The target, an ester cyclase from Chloroflexota: MSSPRRYAGATAAQRPSILPAAPWSARNSYPKGEIHMYGTIARVTAPPANVGTMQALAQRIGMAPGQVARYIFQADADPGELWLVALFESKDAYWANARSPEQHARYLELRSLLNADPEWHDGAVIEAAIGAAAADRNAASVRRVYDELINQENKAVIDELFAPDVVIHDPFMGTMQGMDAFRQLLGLFDTAFPHHRVTVEAIMEQGDLVCVLHTHTATHTGPFMGAAPTGRSIVVNGLELFRMAGGKIVEFWRKDDDASLLMQLGILPAPAAA

The starting design, a 66-residue minibinder: SNYGVPEDVYLKFFTNFAENFKKQYGVELAKLYLRIVIETGEEAPDDDTLAKASGAEARKALARLE

A model of the two together, with the target as the first chain:
């Protein structure tokens, strides 16, 4: 009856190894609101000297398509005892990855670092919650810059959303630091483009970084960098990257399509035929 | 809102903007931009002190490029 309880036999060649590979939003296949996540919690043992190599391997491999989370836990009592958590958006996504030749190759690389075969514990997620401290709070905080600071013109949120020593990287203004510099930069744009609006087209969070694709619309009714107001309407696409710490923005990079803005204002001539 | 950025702060931003404009688009397009700012200051009403000051700064910057 009780053959080896490790999962090595049936799936040794096709086990996810901290994971990666390919999916498809299983969410598109299921009714809204159901929990469809599936994955494994695997116990492994390794020489402690190999743990750094295991971390580097995981970082290099990244997330598989359809993978929603990865954790590597190290036991307090034994630095060579690790628990690998891989969660996918669906059972189908999990097994598509696990059976792929690409995942098999990644597993062999992991296995070479372990003392023995992993103990796999595959299963469905039947309950999931993320605490307020972790649940997309960085992206939610950054979205408030667009929704509240810009679109509602609510300057009172600046102290709540930004660190006092925030660092700003701007292609034209250079690198600036501090809340006074940030308020002055905002004032400069508000002068030229009062009541400008922004649409968030996409927002993505990874670790302490949030990236936003957005579109600004405005009318040029005040002076801008020495140029007189033109009365022209503008539409400018852009990207911003935000670094977060302690729930606040500590650093950001503005990568708007400034050339398009300057051409729309008539400050930069349209390119001639090359 | 008003045009309430203090003039000295605005001129610092203008100077940084003009220098980085030159770096990104080259000196010939920077000269064209600076001439727009000079003309804006010359055509502005006398009480538009920001336009006048920006034009004066642009004139200094243009002279350094020629």
């Amino acid at each position: 009856m009780s053959s080896p309880r490790r999962y090595a036999g049936a799936t040794a060649a096709q086990r996810p190894s901290i994971l990666p590979a390919a999916p498809w939003s299983a969410r598109n296949s299921y009714p809204k609101g159901e929990i469809h996540m599936y994955g494994t919690i695997a116990r492994v043992t390794a020489p402690p000297a190999n743990v750094g190599t295991m971390q580097a391997l995981a970082q290099r491999i990244g997330m598989a398509p359809g993978q929603v989370a990865r954790y590597i836990f190290q036991a307090d009592a034994d630095p060579g005892e690790l628990w690998l958590v891989a969660l996918f958006e669906s059972k189908d996504a999990y097994w598509a990855n696990a059976r792929s030749p690409e995942q098999h190759a990644r597993y062999l690389e992991l296995r070479s670092l372990l003392n023995a075969d992993p103990e796999w514990h595959d299963g469905a997620v039947i309950e999931a919650a993320i605490g307020a401290a972790a649940a997309d709070r960085n992206a939610a905080s950054v979205r408030r810059v667009y929704d509240e600071l810009i679109n509602q013109e609510n300057k009172a949120v600046i102290d709540e959303l930004f660190a006092p020593d925030v660092v700003i990287h701007d292609p034209f203004m250079g690198t600036m630091q501090g809340m006074d510099a940030f308020r002055q930069l905002l004032g400069l744009f508000d002068t030229a483009f009062p009541h400008h609006r922004v649409t968030v087209e996409a927002i993505m969070e990874q670790g302490d970084l949030v990236c936003v694709l957005h579109t600004h619309t405005a009318t040029h009714t005040g002076p801008f960098m020495g140029a007189a107001p033109t009365g022209r309407s503008i539409v400018v696409n852009g990207l911003e990257l935000f670094r977060m710490a302690g729930g606040k923005i500590v650093e950001f990079w503005r990568k708007d399509d400034d050339a398009s803005l300057l051409m729309q204002l008539g400050i930069l001539p349209a390119p001639a035929a090359a | 809102s008003n045009y309430g950025v203090p003039e000295d702060v605005y001129l610092k931003f203008f100077t940084n903007f003009a220098e980085n404009f030159k770096k990104q688009y080259g000196v010939e397009l920077a000269k064209l931009y600076l001439r727009i700012v000079i003309e804006t200051g010359e055509e502005a009403p006398d009480d538009d002190t920001l336009a006048k000051a920006s034009g004066a700064e642009a004139r200094k910057a243009l002279a350094r490029l020629e």

The site is largely hydrophobic. The target's Phe172, Met173 and Met176 lie near a helix bearing Gln184 and Leu188, a loop from Pro223 to Ala228, and a stretch from Asp258 to Pro269. The binder meets them mainly with its first two helices. Below, residues numbered up to 66 are the binder's, and higher numbers are the target's.

All structures and binding effects here are computed, not measured. Each step is compared with the baseline, the best design so far.

## Step 1: Asn2Gln + Phe17Ile

Computed against the starting design, Asn2Gln + Phe17Ile is strongly negative for binding. The variant has no reliable pose. Asn2 sits in a loop without lasting target contact, whereas Phe17, on helix 1, lies against the target's Phe172, Met173, Phe224, Met225 and Leu262. Losing that ring is the likelier cause.

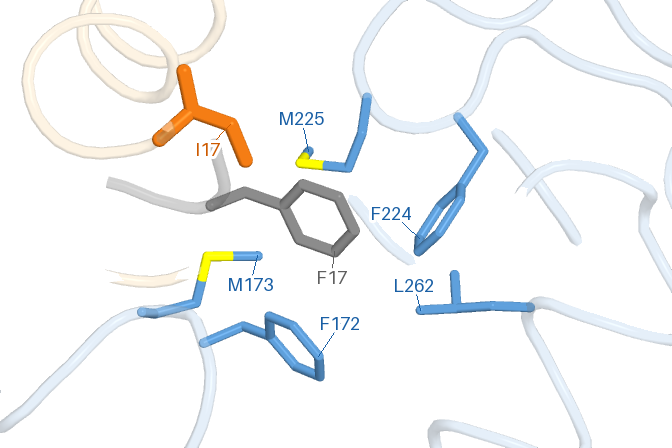
Phe17Ile overlaid on the earlier pose near Phe172, Phe224 and Met225, with the old side chain gray, the new one orange and target residues blue. Here and below, any dashes link polar atoms that lie close in one sampled model; the text goes by what most predictions agree on, which may be fewer bonds.

## Step 2: Phe14Trp + Gln24Asn

If Phe14Trp + Gln24Asn is made, binding is likely to be much poorer. The model cannot place this variant with confidence. In the baseline, Phe14 rests on Met225, while Gln24 touches Phe172 and hydrogen-bonds to the Pro171 backbone. Either added bulk or shortened reach could be responsible.

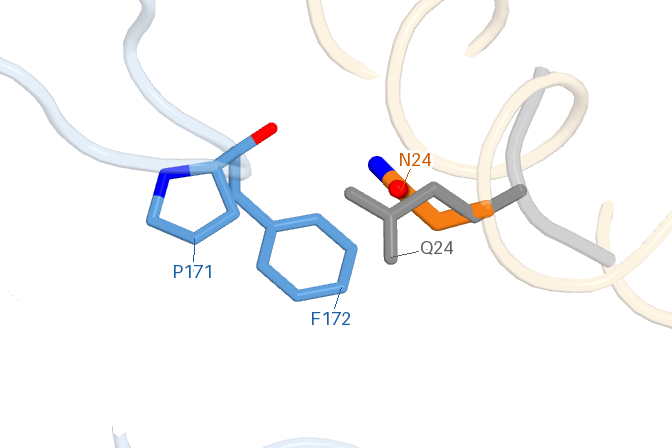
Gln24Asn overlaid on the earlier pose beside Pro171 and Phe172.

## Step 3: Gln24Arg

From what the model says, Gln24Arg likely enhances binding, and it enters the baseline. Arginine gives up the hydrogen bond to Pro171 and only grazes Pro171, Phe172 and Asp258. These light contacts hardly explain the gain, though a positive charge near the acidic Asp258 may help.

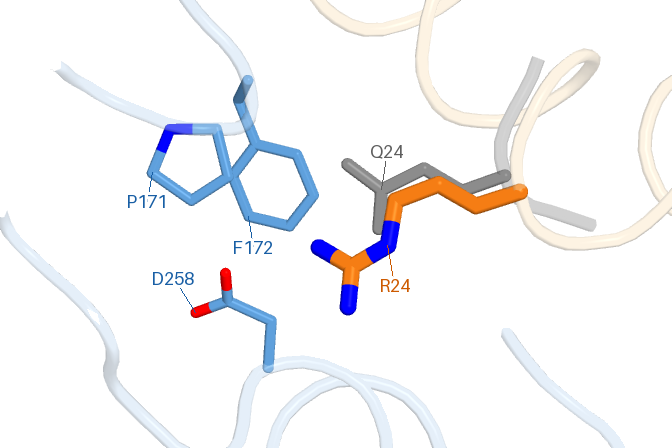
Gln24Arg with Pro171, Phe172 and Asp258.

## Step 4: Tyr33Phe

Predicted affinity for the Tyr33Phe variant goes down sharply. No dependable pose remains. Tyr33, on helix 2, lies against Ile267 and hydrogen-bonds to the Met225 backbone. Only the hydroxyl is removed, which suggests that this bond anchors the binder to the loop.

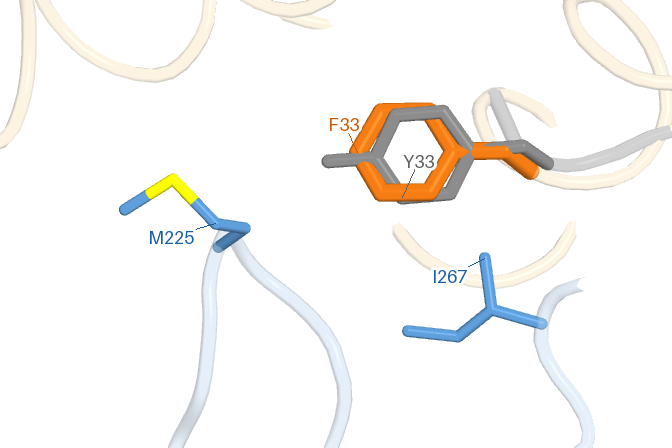
Tyr33Phe overlaid on the earlier pose near Met225 and Ile267.

## Step 5: Asn16Lys + Leu32Asn

The likely effect of Asn16Lys + Leu32Asn is that binding gets stronger, so both are carried forward. Lys16 rests on Met173, as the asparagine does. Position 32 loses a faint touch on Pro269, and the binder's Phe13 loses Leu185. The contacts do not account for the improvement, and neither mutation can be credited alone.

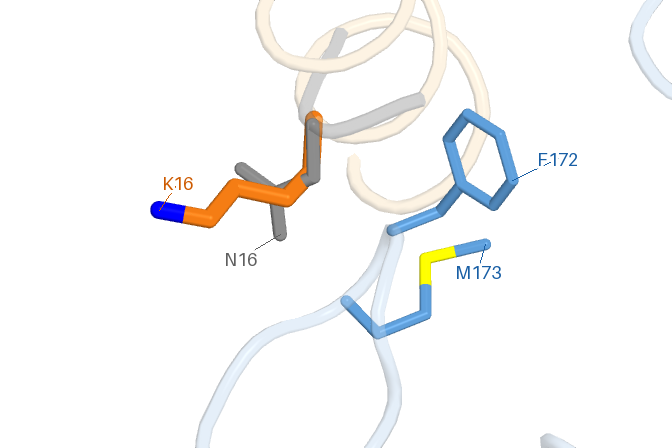
Asn16Lys beside Phe172 and Met173.

## Step 6: Phe17Tyr + Val37Tyr

Applied to this binder, Phe17Tyr + Val37Tyr is predicted to be highly detrimental to binding. Its placement is uncertain. Position 17 adds a hydroxyl within a hydrophobic cluster, while a large ring replaces Val37 of helix 2, which sits against the target's Gly226. This step cannot separate the two effects.

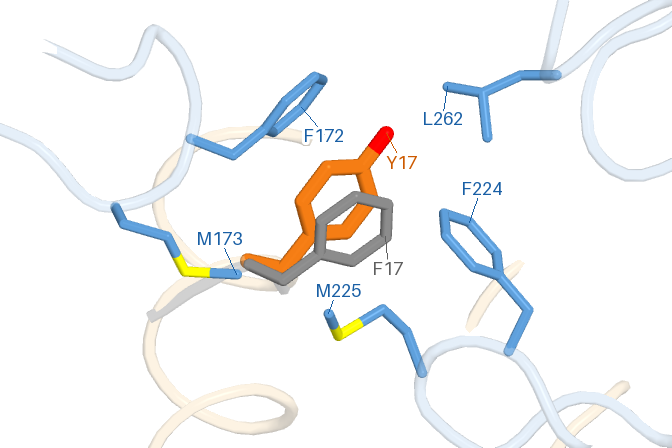
Phe17Tyr overlaid on the earlier pose among Phe172, Met173, Phe224, Met225 and Leu262.

## Step 7: Tyr25Leu

Computed against the baseline, Tyr25Leu is strongly negative for binding. Tyr25 spans the target's Phe172, Ala259, Leu262 and Leu268, but leucine reaches only Leu268. Hydrophobicity alone seems insufficient: bridging this patch appears to take a long, broad side chain.

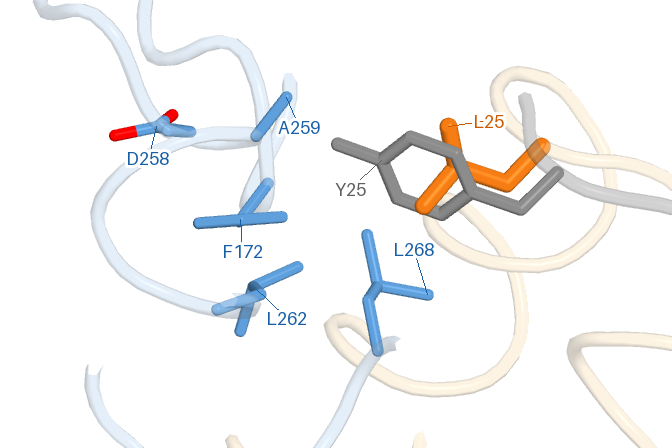
Tyr25Leu with Phe172, Ala259, Leu262 and Leu268.

## Step 8: Asn20Asp

If Asn20Asp is made, binding is likely to be poorer. Aspartate still touches Phe172 but loses the hydrogen bond to its backbone, plausibly because a carboxylate cannot donate one as an amide can. Elsewhere, the binder's Tyr25 loses Ala259 and its Leu29 loses Leu268.

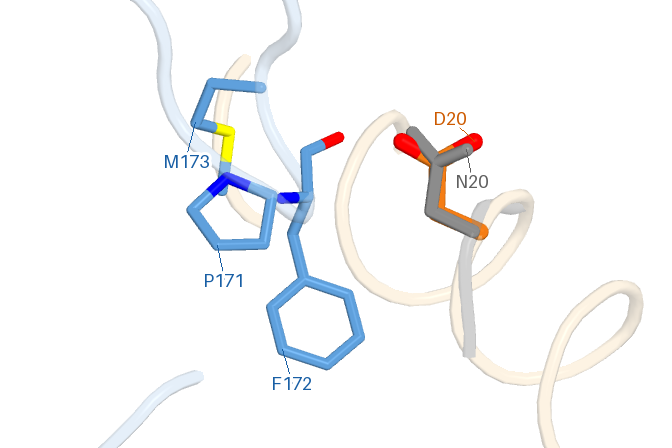
Asn20Asp beside Pro171, Phe172 and Met173.

## Step 9: Val37Leu + Ser54Pro

From what the model says, Val37Leu + Ser54Pro likely diminishes binding greatly. No convincing complex emerges. Val37 sits against Gly226, which Ser54 of helix 3 just brushes. Leucine may crowd the target's loop, or proline, lacking a backbone NH, may disturb the binder's helix.

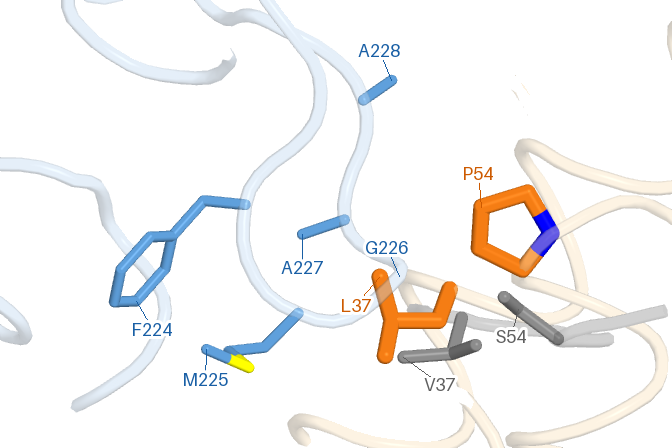
Val37Leu + Ser54Pro overlaid on the earlier pose along the loop from Phe224 to Ala228.

## Step 10: Phe17Arg + Arg24Met

Predicted affinity for the Phe17Arg + Arg24Met variant goes down. Arg17 keeps Phe172, Met173 and Met225 but loses Phe224 and Leu262. Met24 adds Pro171 to the existing Phe172 contact. The binder's Phe21 gains Phe172, and Tyr33 gains packing on Met225 as Phe14 loses it. A charge in the hydrophobic cluster is plausibly costly, as is removing one near Asp258.

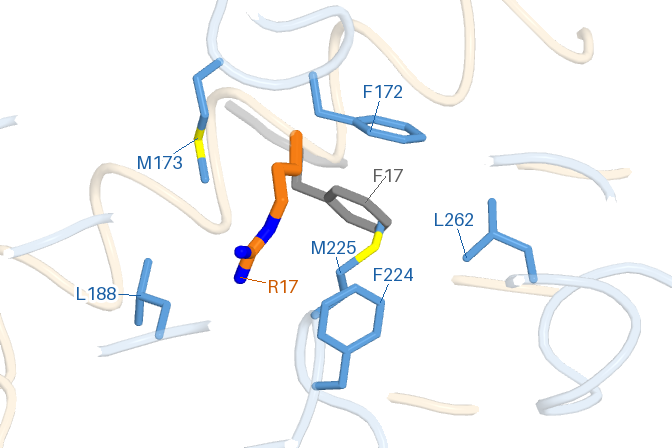
Phe17Arg among Phe172, Met173, Phe224, Met225 and Leu262.

## Step 11: Tyr10Phe

The likely effect of Tyr10Phe is that binding gets neither stronger nor weaker, and the baseline keeps tyrosine. Tyr10, on helix 1, lies against Leu188 and hydrogen-bonds to the backbone of Met225 and Gly226. Phenylalanine merely skims Leu188 and Gly226. The contacts leave this tolerance unexplained, but the contrast with Tyr33 suggests that hydrogen bonds to the same loop can differ greatly in value.

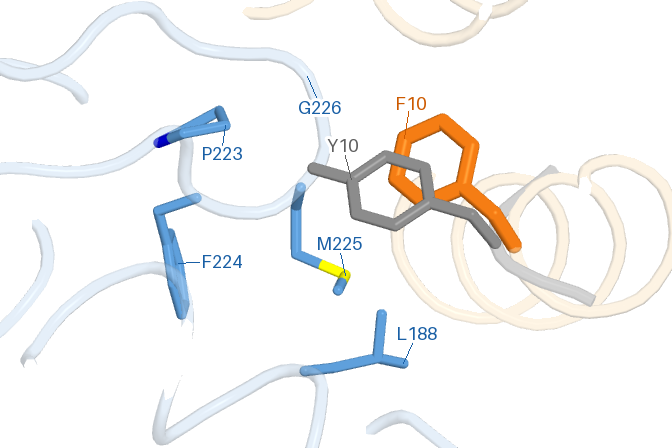
Tyr10Phe near Leu188, Met225 and Gly226.

## Step 12: Phe17Ile + Ile36Ser

Applied to this binder, Phe17Ile + Ile36Ser is predicted to be highly detrimental to binding. Ile17 falls short of Phe224 and Leu262, and Ser36 gives up light contacts with Ala227, Gly266 and Ile267. The binder's Phe21, Tyr25 and Tyr33 gain contacts, but Phe13 loses Leu188 and Arg24 loses Phe172. Alongside step 1, this points to isoleucine filling position 17 poorly, though it is never tested alone.

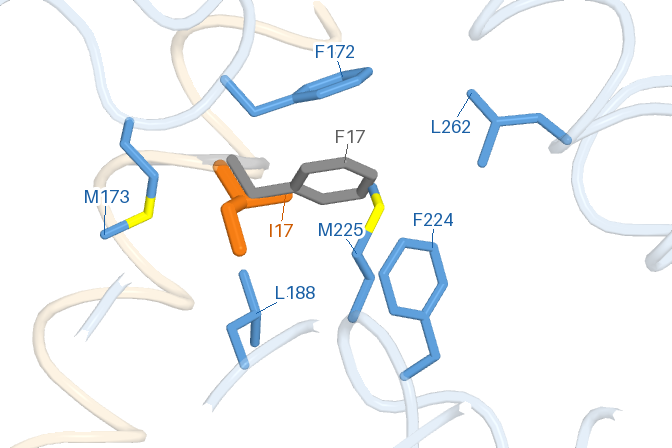
Phe17Ile among Phe172, Met173, Phe224, Met225 and Leu262.

## Step 13: Phe17Trp + Asn20Thr

Computed against the baseline, Phe17Trp + Asn20Thr is negative for binding. Tryptophan keeps the partners of Phe17, and threonine preserves both the packing and the backbone hydrogen bond at Phe172. However, the binder's Arg24 and Tyr25 lose touch with Phe172, perhaps because the larger ring shifts the fit.

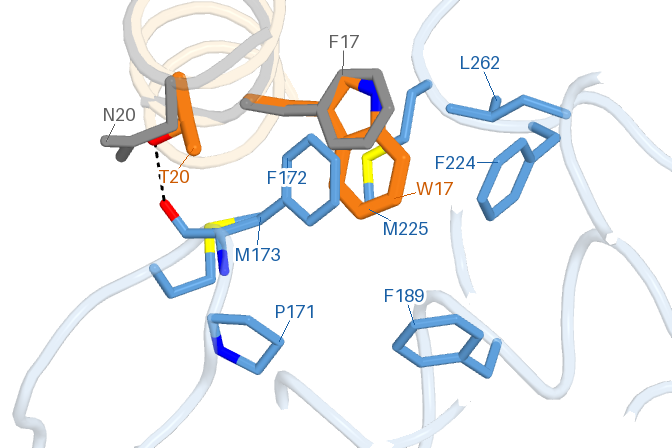
Phe17Trp + Asn20Thr with Phe172, Met173, Phe224, Met225 and Leu262.

## Step 14: Phe17Lys + Asn20Val

If Phe17Lys + Asn20Val is made, binding is likely to be much poorer. The model finds no trustworthy pose. Lysine brings charge to the hydrophobic cluster, and valine's side chain cannot hydrogen-bond to the Phe172 backbone. Both may contribute.

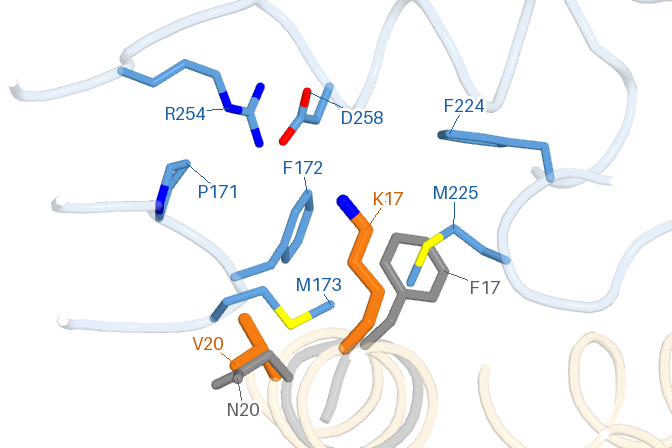
Phe17Lys + Asn20Val overlaid on the earlier pose near Phe172, Met173, Phe224 and Met225.

## Step 15: Phe14Arg + Tyr25Glu

From what the model says, Phe14Arg + Tyr25Glu likely diminishes binding. Arg14 still rests on Met225, but Glu25 retains only Leu268, and the binder's Arg24 loses Phe172. The shrunken footprint at position 25 echoes step 7 and is the likelier cause, although it does not explain why this drop is smaller.

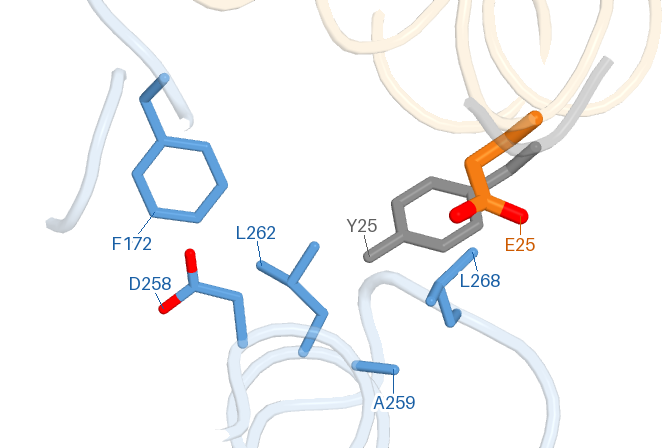
Tyr25Glu with Phe172, Ala259, Leu262 and Leu268.

## Step 16: Phe13Tyr + Phe14Ile

Predicted affinity for the Phe13Tyr + Phe14Ile variant goes up, and it becomes the baseline. Tyr13 keeps the ring's contacts with Met173, Met176, Gln184 and Leu188 and adds a hydrogen bond to Gln184. Ile14 still meets Met225. The binder's Val5 gains Leu188, Tyr10 gains packing on Met225, and Lys16 hydrogen-bonds to the Met173 backbone. A new hydroxyl beside a polar partner and a closer overall fit are both plausible contributors.

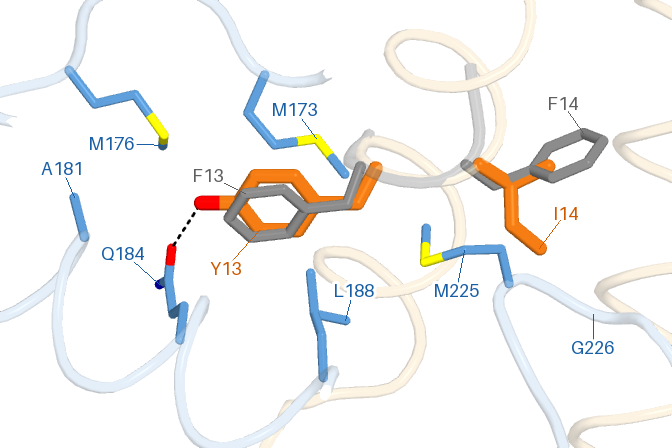
Phe13Tyr + Phe14Ile with Met173, Met176, Gln184, Leu188 and Met225.

## Step 17: Phe17Tyr

The likely effect of Phe17Tyr is that binding stays about the same, so phenylalanine remains. Both rings lie against Phe172, Met173, Phe224 and Met225. This tolerance points to Val37Tyr as the trouble in step 6, although the baseline has since changed.

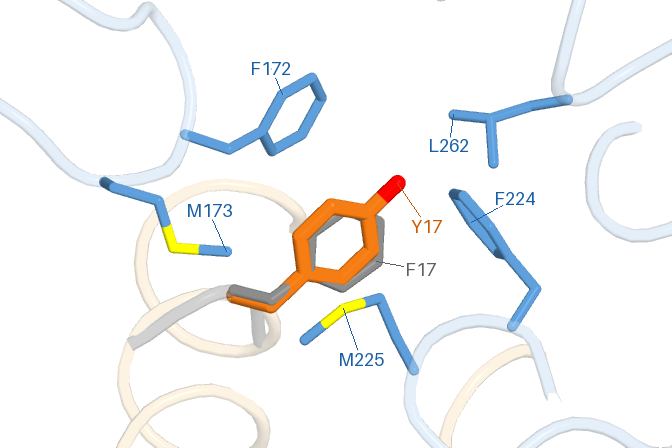
Phe17Tyr among Phe172, Met173, Phe224, Met225 and Leu262.

## The resulting design

The best design, from step 16, carries Phe13Tyr + Phe14Ile + Asn16Lys + Gln24Arg + Leu32Asn: SNYGVPEDVYLKYITKFAENFKKRYGVELAKNYLRIVIETGEEAPDDDTLAKASGAEARKALARLE

It is predicted to bind far better than the start, through a confidently modelled interface in which Arg24 forms a salt bridge with the target's Asp258.

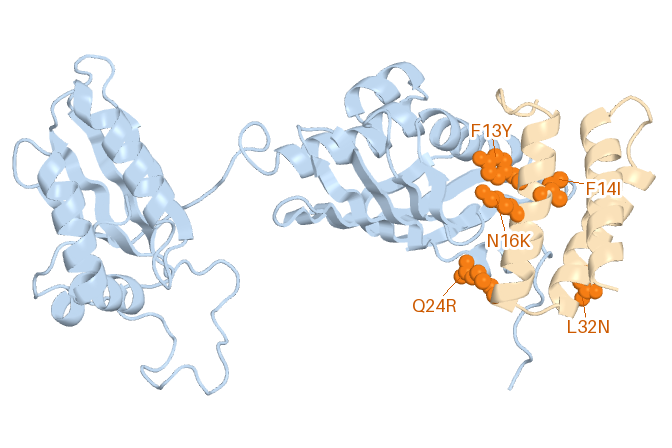
The whole final complex, with the target pale blue, the binder pale orange and side chains that differ from the start as orange spheres.

## What the target asks of a binder

The predictions favor aromatic rings across the hydrophobic site: phenylalanine or tyrosine at binder position 17, against Phe172 and Met225, and tyrosine at 25, reaching from Phe172 to Leu268. They also favor well-placed polar groups: the Tyr33 hydroxyl at the Met225 backbone, a donor such as Asn20 at the Phe172 backbone, and Arg24 near Asp258. Tyr13 with Ile14, and Lys16 with Asn32, are supported only as pairs. Position 10 accepts phenylalanine as well as tyrosine.

The predictions weigh against leucine at 25, aspartate at 20 and phenylalanine at 33. On evidence from paired mutations, they also discourage branched, charged or oversized side chains at 17, glutamate at 25, and anything larger than valine at 37, where the target's loop comes close.